This site on GABARAPL1 (gamma-aminobutyric acid receptor-associated protein-like 1) mixes two kinds of chemistry. Aromatic and aliphatic side chains lie among lysines, arginines and glutamates, across a helical surface and an adjoining strand, so a binder must cover nonpolar patches without stranding the charges around them.

Target: MKFQYKEDHPFEYRKKEGEKIRKKYPDRVPVIVEKAPKARVPDLDKRKYLVPSDLTVGQFYFLIRKRIHLRPEDALFFFVNNTIPPTSATMGQLYEDNHEEDYFLYVAYSDESVYGKKKALQDRAAGLAGGSFRHV

Starting nanobody: DVQLVESGGGLVQAGGSLRLSCAASGFTFSDYMMYWGRQAPGKGREWVSDIDEETGIAYYASSVKGRFTISRDNAKNTLYLQMNNLKPEDTALYYCVKGEWTDVEWEEVWGQGTQVTVSS

This is the structural model for those sequences.
Amino acid sequence: MKFQYKEDHPFEYRKKEGEKIRKKYPDRVPVIVEKAPKARVPDLDKRKYLVPSDLTVGQFYFLIRKRIHLRPEDALFFFVNNTIPPTSATMGQLYEDNHEEDYFLYVAYSDESVYGKKKALQDRAAGLAGGSFRHV
Amino acid sequence: DVQLVESGGGLVQAGGSLRLSCAASGFTFSDYMMYWGRQAPGKGREWVSDIDEETGIAYYASSVKGRFTISRDNAKNTLYLQMNNLKPEDTALYYCVKGEWTDVEWEEVWGQGTQVTVSS
């Protein structure tokens, strides 16, 4: 997935910041949150977050919804490495499983995934034969 | 109140040099990450360079590396940017920026900026 933060900052800078943050705030995880390409939701004012490791993905989801001022009926989905993370996981677990080599976790948000997204994902995967999402 | 006042901008021909200064007040200058951002006409804000408040190690955007030098003087509460071999694409409003973590968000205070115009 493409992130403007990576285009704005070279890898060596991002890695220095990520390592410094993890050392200084061991109970928190650094997260970059950006709107997915072609998503029809408002942009965030701020893209850099430092969240408690024990915060659930579901709690973080509601934090982001409030920041972009979504109505209750508006759809919102998170993507980490092209996968929708489980809402019951902690941000700490999500970070440990998915952080990049710069020590940031990258989260995209979009309105495009609805209940039944498995049909759209299956349609996309059927065109390619063999999604390889298992990497645990 | 946090105040950041940039100066040293101006009109310069390509290949020329300028030195930007940022006078900071209202906070303990040495405790905070300070950096330079810029905004070219019709473009978004762009990170240019920062200097680590603890190590003094400087980092640069690829577009300015080798030409720009950031420094800070904690005794004078001043951030500097030496810009050499200036190019027309360096034309922008240059901002001094203070950054910090507050709660769960990265917060920034931006100065008013100083205009740099590079003619070809």
């Amino acid at each position: 997935m493409k992130f403007q933060y990576k285009e704005d900052h070279p890898f060596e800078y991002r890695k220095k910041e990520g390592e410094k943050i993890r050392k200084k705030y061991p109970d928190r995880v650094p997260v970059i949150v950006e709107k997915a390409p072609k998503a029809r939701v408002p942009d965030l004012d701020k893209r850099k977050y430092l969240v408690p490791s024990d915060l659930t993905v579901g709690q973080f989801y509601f934090l982001i919804r409030k920041r972009i001022h979504l109505r209750p009926e508006d759809a919102l989905f998170f993507f980490v490495n092209n996968t929708i993370p489980p809402t019951s996981a902690t941000m700490g677990q999500l970070y440990e499983d998915n952080h990049e080599e710069d020590y940031f976790l990258y989260v995209a948000y979009s309105d495009e995934s609805v209940y039944g997204k498995k049909k759209a994902l299956q349609d996309r995967a059927a065109g390619l034969a063999g999604g390889s999402f298992r990497h645990v | 109140d946090v105040q950041l006042v940039e100066s040293g901008g101006g009109l310069v021909q390509a290949g020329g040099s300028l030195r930007l200064s940022c006078a900071a007040s209202g906070f303990t200058f040495s405790d905070y990450m300070m950096y330079w951002g810029r905004q070219a006409p019709g473009k978004g804000r762009e990170w240019v360079s920062d200097i680590d408040e603890e190590t003094g190690i400087a980092y640069y955007a690829s577009s300015v590396k080798g030409r720009f030098t950031i420094s800070r003087d904690n005794a004078k509460n001043t951030l500097y940017l030496q810009m050499n071999n200036l190019k027309p694409e360096d034309t922008a409003l240059y901002y001094c920026v203070k950054g910090e973590w507050t709660d769960v968000e990265w917060e920034e205070v931006w100065g008013q900026g100083t205009q740099v115009t590079v003619s070809s």

None of these binders has been made or assayed; all structures and outcomes are computed. Numbering is sequential along each chain and follows no antibody scheme.

At the start, the binder's CDR2 and framework Trp47 meet the target between His9 and Lys20, while CDR3 runs along target Lys46 to Leu50.

## Asp52→Leu and Glu105→Asp

This variant is predicted to bind much more weakly than the start. Binder Asp52 originally forms a salt bridge with target Lys20, while Glu105 bridges to target Arg67 and rests against Lys46 and Tyr49. The variant has no reliable placement. Losing one charge or shortening the reach of the other could be responsible, and the start remains the working design.

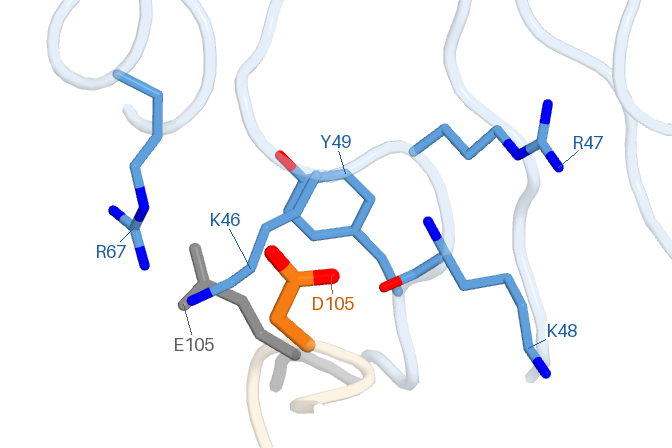
Glu105→Asp is overlaid on the earlier pose, with the old side chain gray, the new one orange, and target residues including Lys46, Tyr49 and Arg67 blue. Each close-up shows one of several predicted models, with close polar atoms joined by dashes; some don't hold up in repeat predictions, and the text doesn't count them.

## Asp50→Glu and Glu53→Met

Together these mutations are expected to enhance affinity, and both enter the working design. Binder Glu50 keeps the aspartate's hydrogen bond and packing with target Tyr13 and its salt bridge with Lys16. Met53 gives up a bridge to target Lys20 and finds no lasting partner.

Elsewhere, binder Trp101 gains a hydrogen bond to target Glu17 and trades packing on Tyr25 for Phe104. Target Lys46 gains a bridge to binder Glu105 but loses packing with Glu107, and binder Asp52 no longer crowds the like-charged target Glu17. These shifts may explain the gain, though neither mutation can be credited alone.

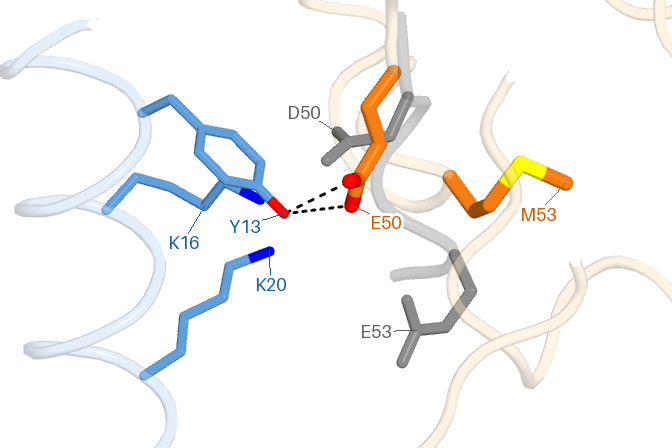
Asp50→Glu and Glu53→Met appear with target Tyr13, Lys16 and Lys20.

## Glu50→Tyr

Tyrosine comes out far behind in the prediction. The binder's glutamate engages both Tyr13 and Lys16 of the target, whereas this variant cannot be positioned with confidence. A phenol can hydrogen-bond, but it probably cannot make up for the missing charge.

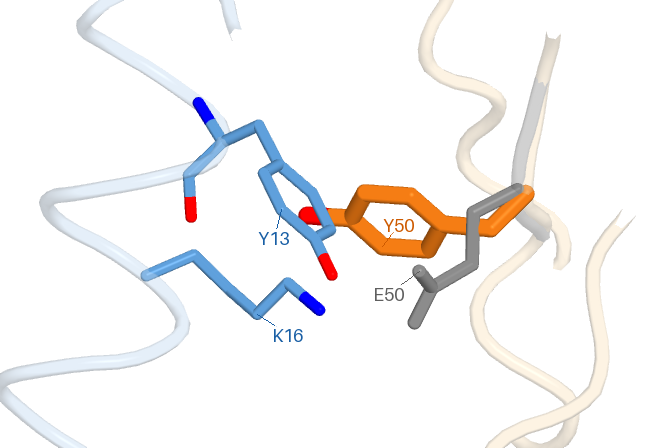
Glu50→Tyr is laid onto the earlier pose beside target Tyr13 and Lys16.

## Thr102→Arg

Predicted affinity is essentially unchanged, and threonine stays. Binder Thr102 only grazes target Tyr25 and Leu50, and arginine makes no persistent contact. Binder Trp101 regains target Tyr25 but loses its Glu17 hydrogen bond and Phe104 packing, while binder Val104 picks up target Val51. The exchanges seem to cancel.

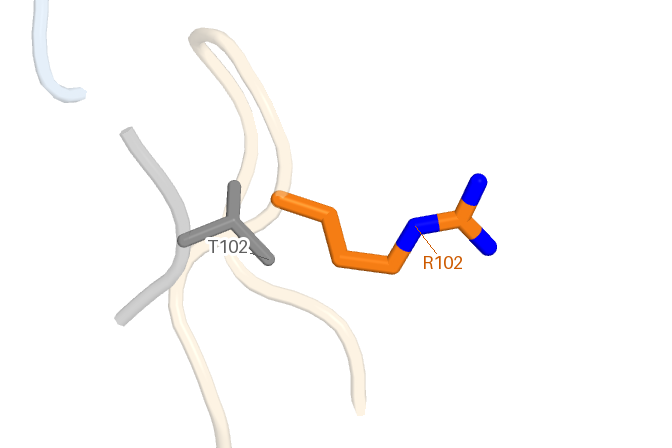
Thr102→Arg is shown with no target residue near enough to draw.

## Asp52→Asn

This small change is predicted to destabilize the complex severely. Asparagine keeps the shape of binder Asp52 but cannot form its salt bridge with target Lys20, and no dependable binding mode emerges. That points to the charge, which would also fit the earlier variant containing leucine here.

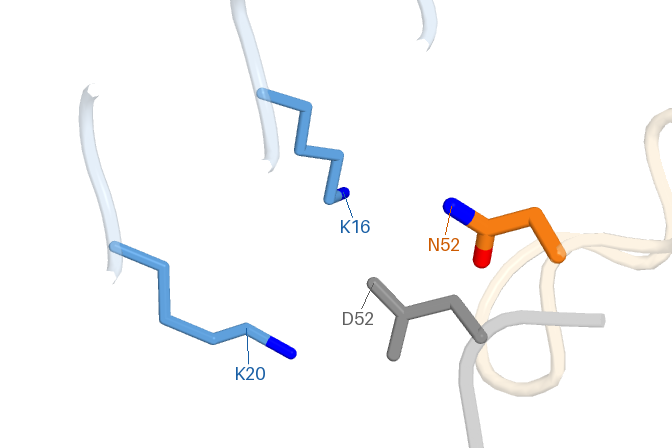
Asp52→Asn is seen with target Lys16 and Lys20.

## Glu50→Arg

Reversing the charge is expected to reduce affinity sharply. Where the binder's glutamate pairs with target Lys16, arginine would bring two positive groups together. The variant's position is uncertain, so repulsion is an inference, but it agrees with the tyrosine result in suggesting a need for an acid.

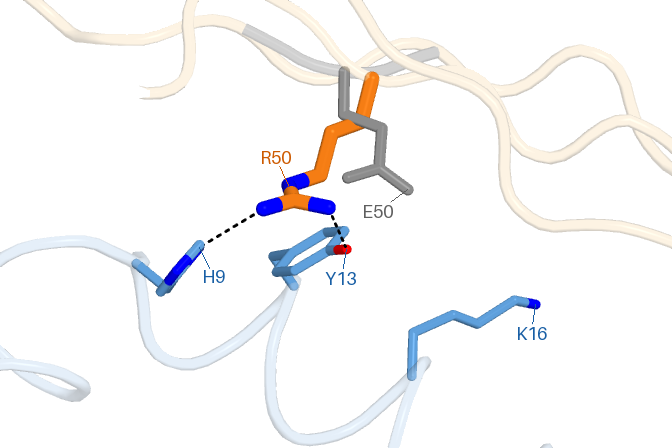
Glu50→Arg is shown with target His9, Tyr13 and Lys16.

## Trp106→Glu

The variant is predicted to bind far more weakly. Binder Trp106 lies against target Lys48; with glutamate, no convincing complex forms. An acid might seem a natural partner for lysine, but lysine also has a hydrocarbon stem, which a broad indole probably covers better.

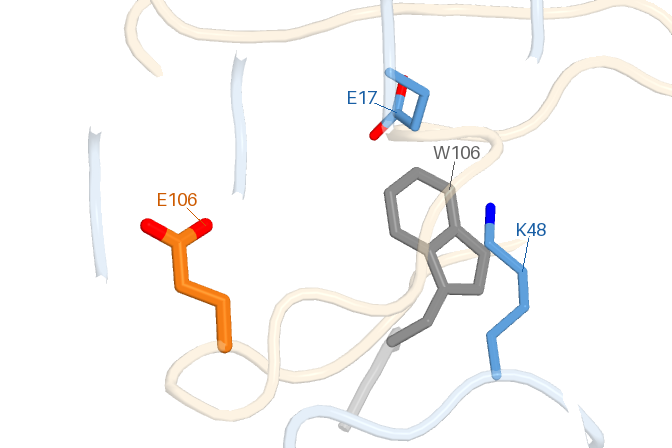
Trp106→Glu is superimposed on the earlier pose near target Glu17 and Lys48.

## Tyr59→Ala and Asp103→Thr

This pair falls far behind in the prediction. Binder Tyr59 spans Glu12, Tyr13 and Lys16 on the target helix, while Asp103 touches target Tyr25 and makes a backbone hydrogen bond to Arg28. The new contacts cannot be assigned reliably. Removing the ring is a plausible cause, but threonine may contribute too.

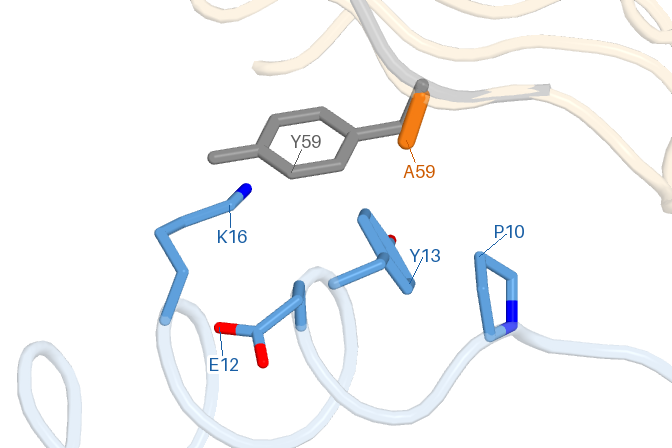
Tyr59→Ala is placed on the earlier pose with target Pro10, Glu12, Tyr13 and Lys16.

## Tyr59→Asp

On its own, this mutation is predicted to destabilize the complex greatly. The ring that covers the target helix gives way to a short acid, and the binder finds no clear orientation. Lost packing is the likely reason, perhaps compounded by repulsion from target Glu12.

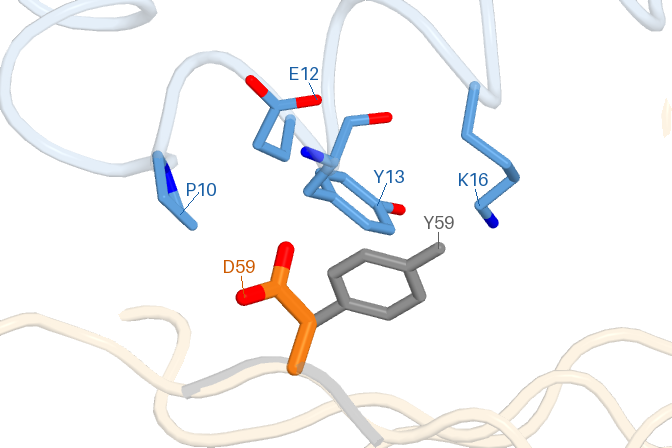
Tyr59→Asp is overlaid on the earlier pose beside target Pro10, Glu12, Tyr13 and Lys16.

## Trp106→Gln

Glutamine is expected to reduce affinity by a wide margin. The indole that packs against target Lys48 is gone, and the binder's placement is again unresolved. Since a neutral amide fares poorly just as the acid does, the missing ring explains both results better than charge.

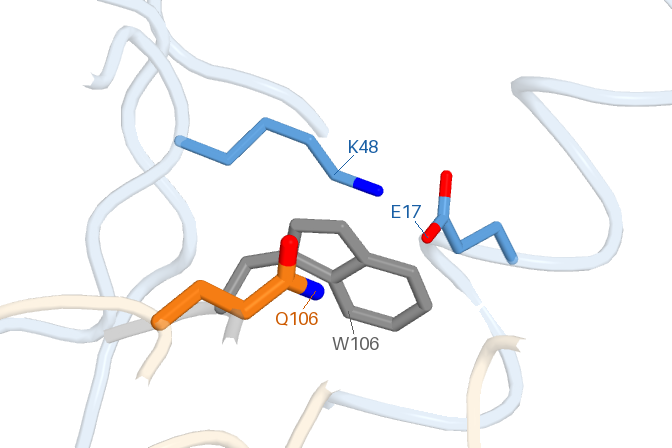
Trp106→Gln appears with target Glu17 and Lys48.

## Asp103→Pro

With proline, the nanobody is predicted to bind more tightly, and this becomes the working design. Binder Pro103 keeps the packing on target Tyr25 and the backbone hydrogen bond to Arg28, so the contacts do not explain the gain. Proline restricts backbone rotation and may hold CDR3 nearer its bound shape.

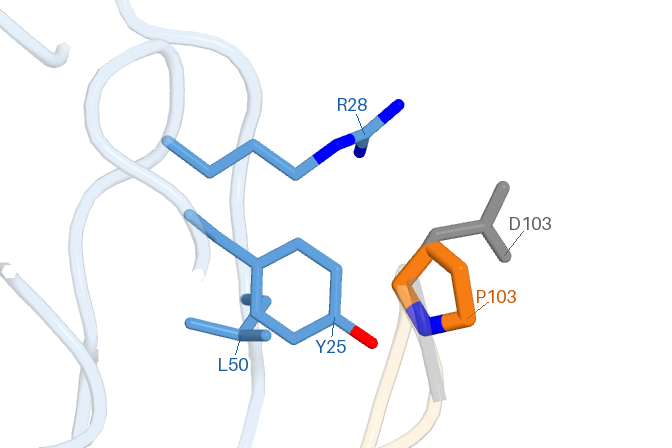
Asp103→Pro is shown among target Tyr25, Arg28 and Leu50.

## Tyr59→Arg and Trp101→Phe

The prediction puts this variant far behind the new working design. Binder Tyr59 covers the target helix, and Trp101 nestles among target Ile21, Lys48, Tyr49, Leu50 and Phe104 while hydrogen-bonding to Glu17. No trustworthy pose remains. Phenylalanine is smaller and lacks the indole NH, and arginine lacks tyrosine's ring; either could be costly.

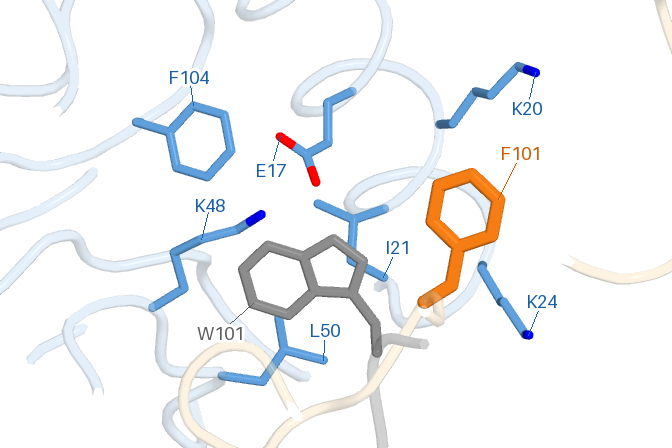
Trp101→Phe is laid onto the earlier pose among target residues including Glu17, Ile21, Leu50 and Phe104.

## Met33→Phe and Thr102→Ile

These mutations are expected to reduce affinity greatly. In the binder's CDR1, Met33 packs against target Glu17, which phenylalanine only brushes. Ile102 keeps a faint contact with target Leu50 but not Tyr25. Binder Pro103 loses its backbone hydrogen bond to target Arg28, while Trp101 gains one to target Tyr25. CDR3 may be seated less well, though the cause cannot be pinned on either mutation.

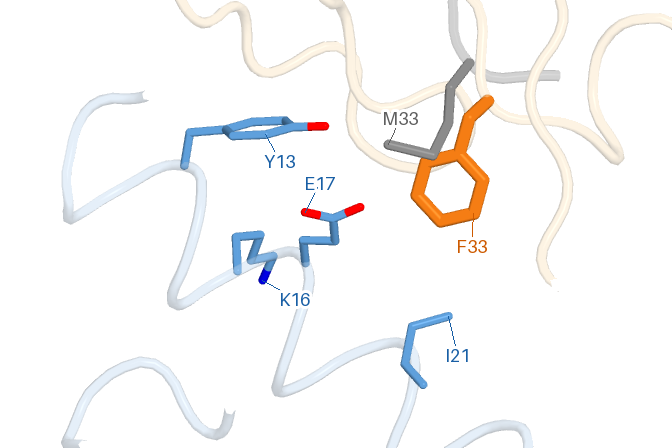
Met33→Phe is seen with target Tyr13, Lys16, Glu17 and Ile21.

## Glu50→Leu

The leucine variant is predicted to bind much more weakly. It can supply neither binder Glu50's hydrogen bond to target Tyr13 nor its bridge to Lys16, and its docking is uncertain. As with tyrosine and arginine, the common loss appears to be the carboxylate.

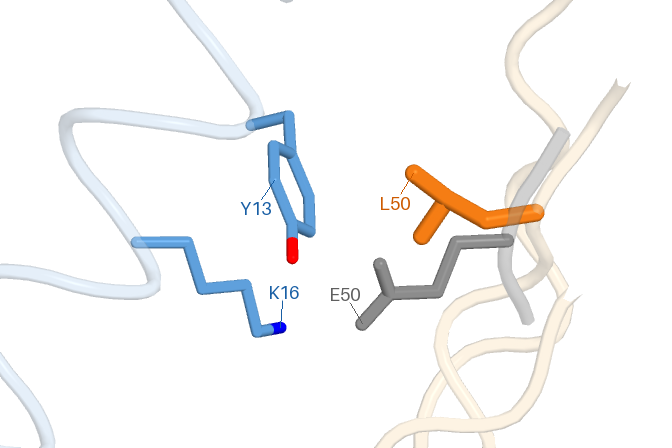
Glu50→Leu appears beside target Tyr13 and Lys16.

## Glu107→Asp

The shorter acid comes out about level in the prediction and is not carried forward. Binder Asp107 keeps the salt bridge with target Lys46, and Trp106 adds a backbone hydrogen bond to that lysine. The flexible lysine presumably accommodates either length.

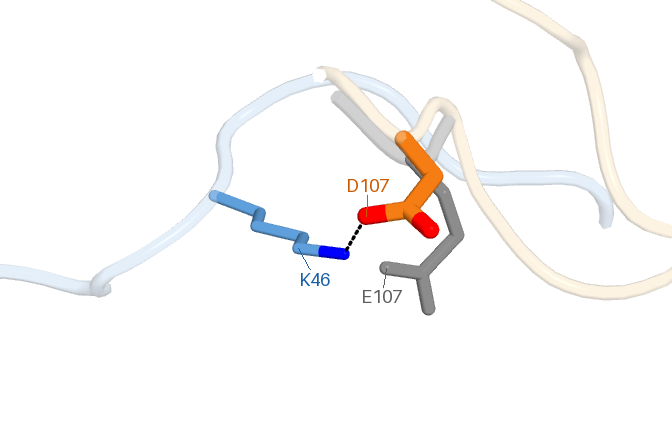
Glu107→Asp is shown with target Lys46.

## The resulting design

The best design overall carries Asp50→Glu, Glu53→Met and Asp103→Pro. It is predicted to bind far more tightly than the start, with moderate confidence in the modelled interface.

Final nanobody: DVQLVESGGGLVQAGGSLRLSCAASGFTFSDYMMYWGRQAPGKGREWVSEIDMETGIAYYASSVKGRFTISRDNAKNTLYLQMNNLKPEDTALYYCVKGEWTPVEWEEVWGQGTQVTVSS

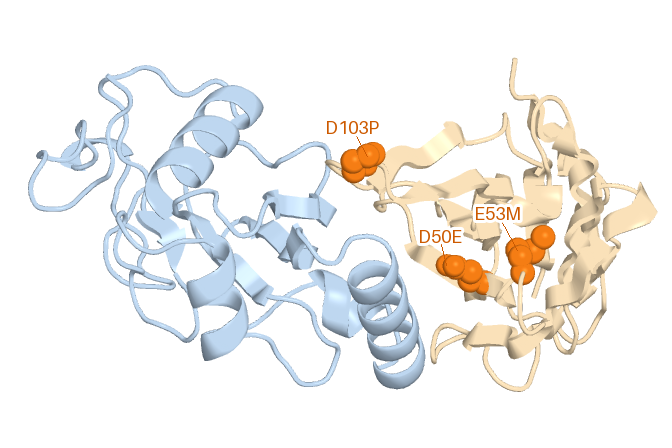
The final complex has the target in pale blue and the binder in pale orange, with side chains that differ from the start as orange spheres.

## What this target wants

Against the target helix, the predictions favor acids flanked by aromatics. Binder Glu50 pairs with target Lys16, binder Asp52 and Glu54 pair with target Lys20, and binder Trp47 and Tyr59 pack around target Tyr13.

Along the strand, they favor a CDR3 whose Val104 and Trp106 make backbone hydrogen bonds with target Leu50 and Lys48, with proline at 103 and a large ring at 106. Binder Trp101 fills the nonpolar pocket, although no variant tests it alone. Binder Glu105 bridges to target Lys46 and Arg67, either acid serves at 107, and 102 tolerates arginine.

The predictions argue most clearly against removing the binder's negative charge at 50 or 52, or exchanging the rings at 59 and 106 for smaller polar side chains.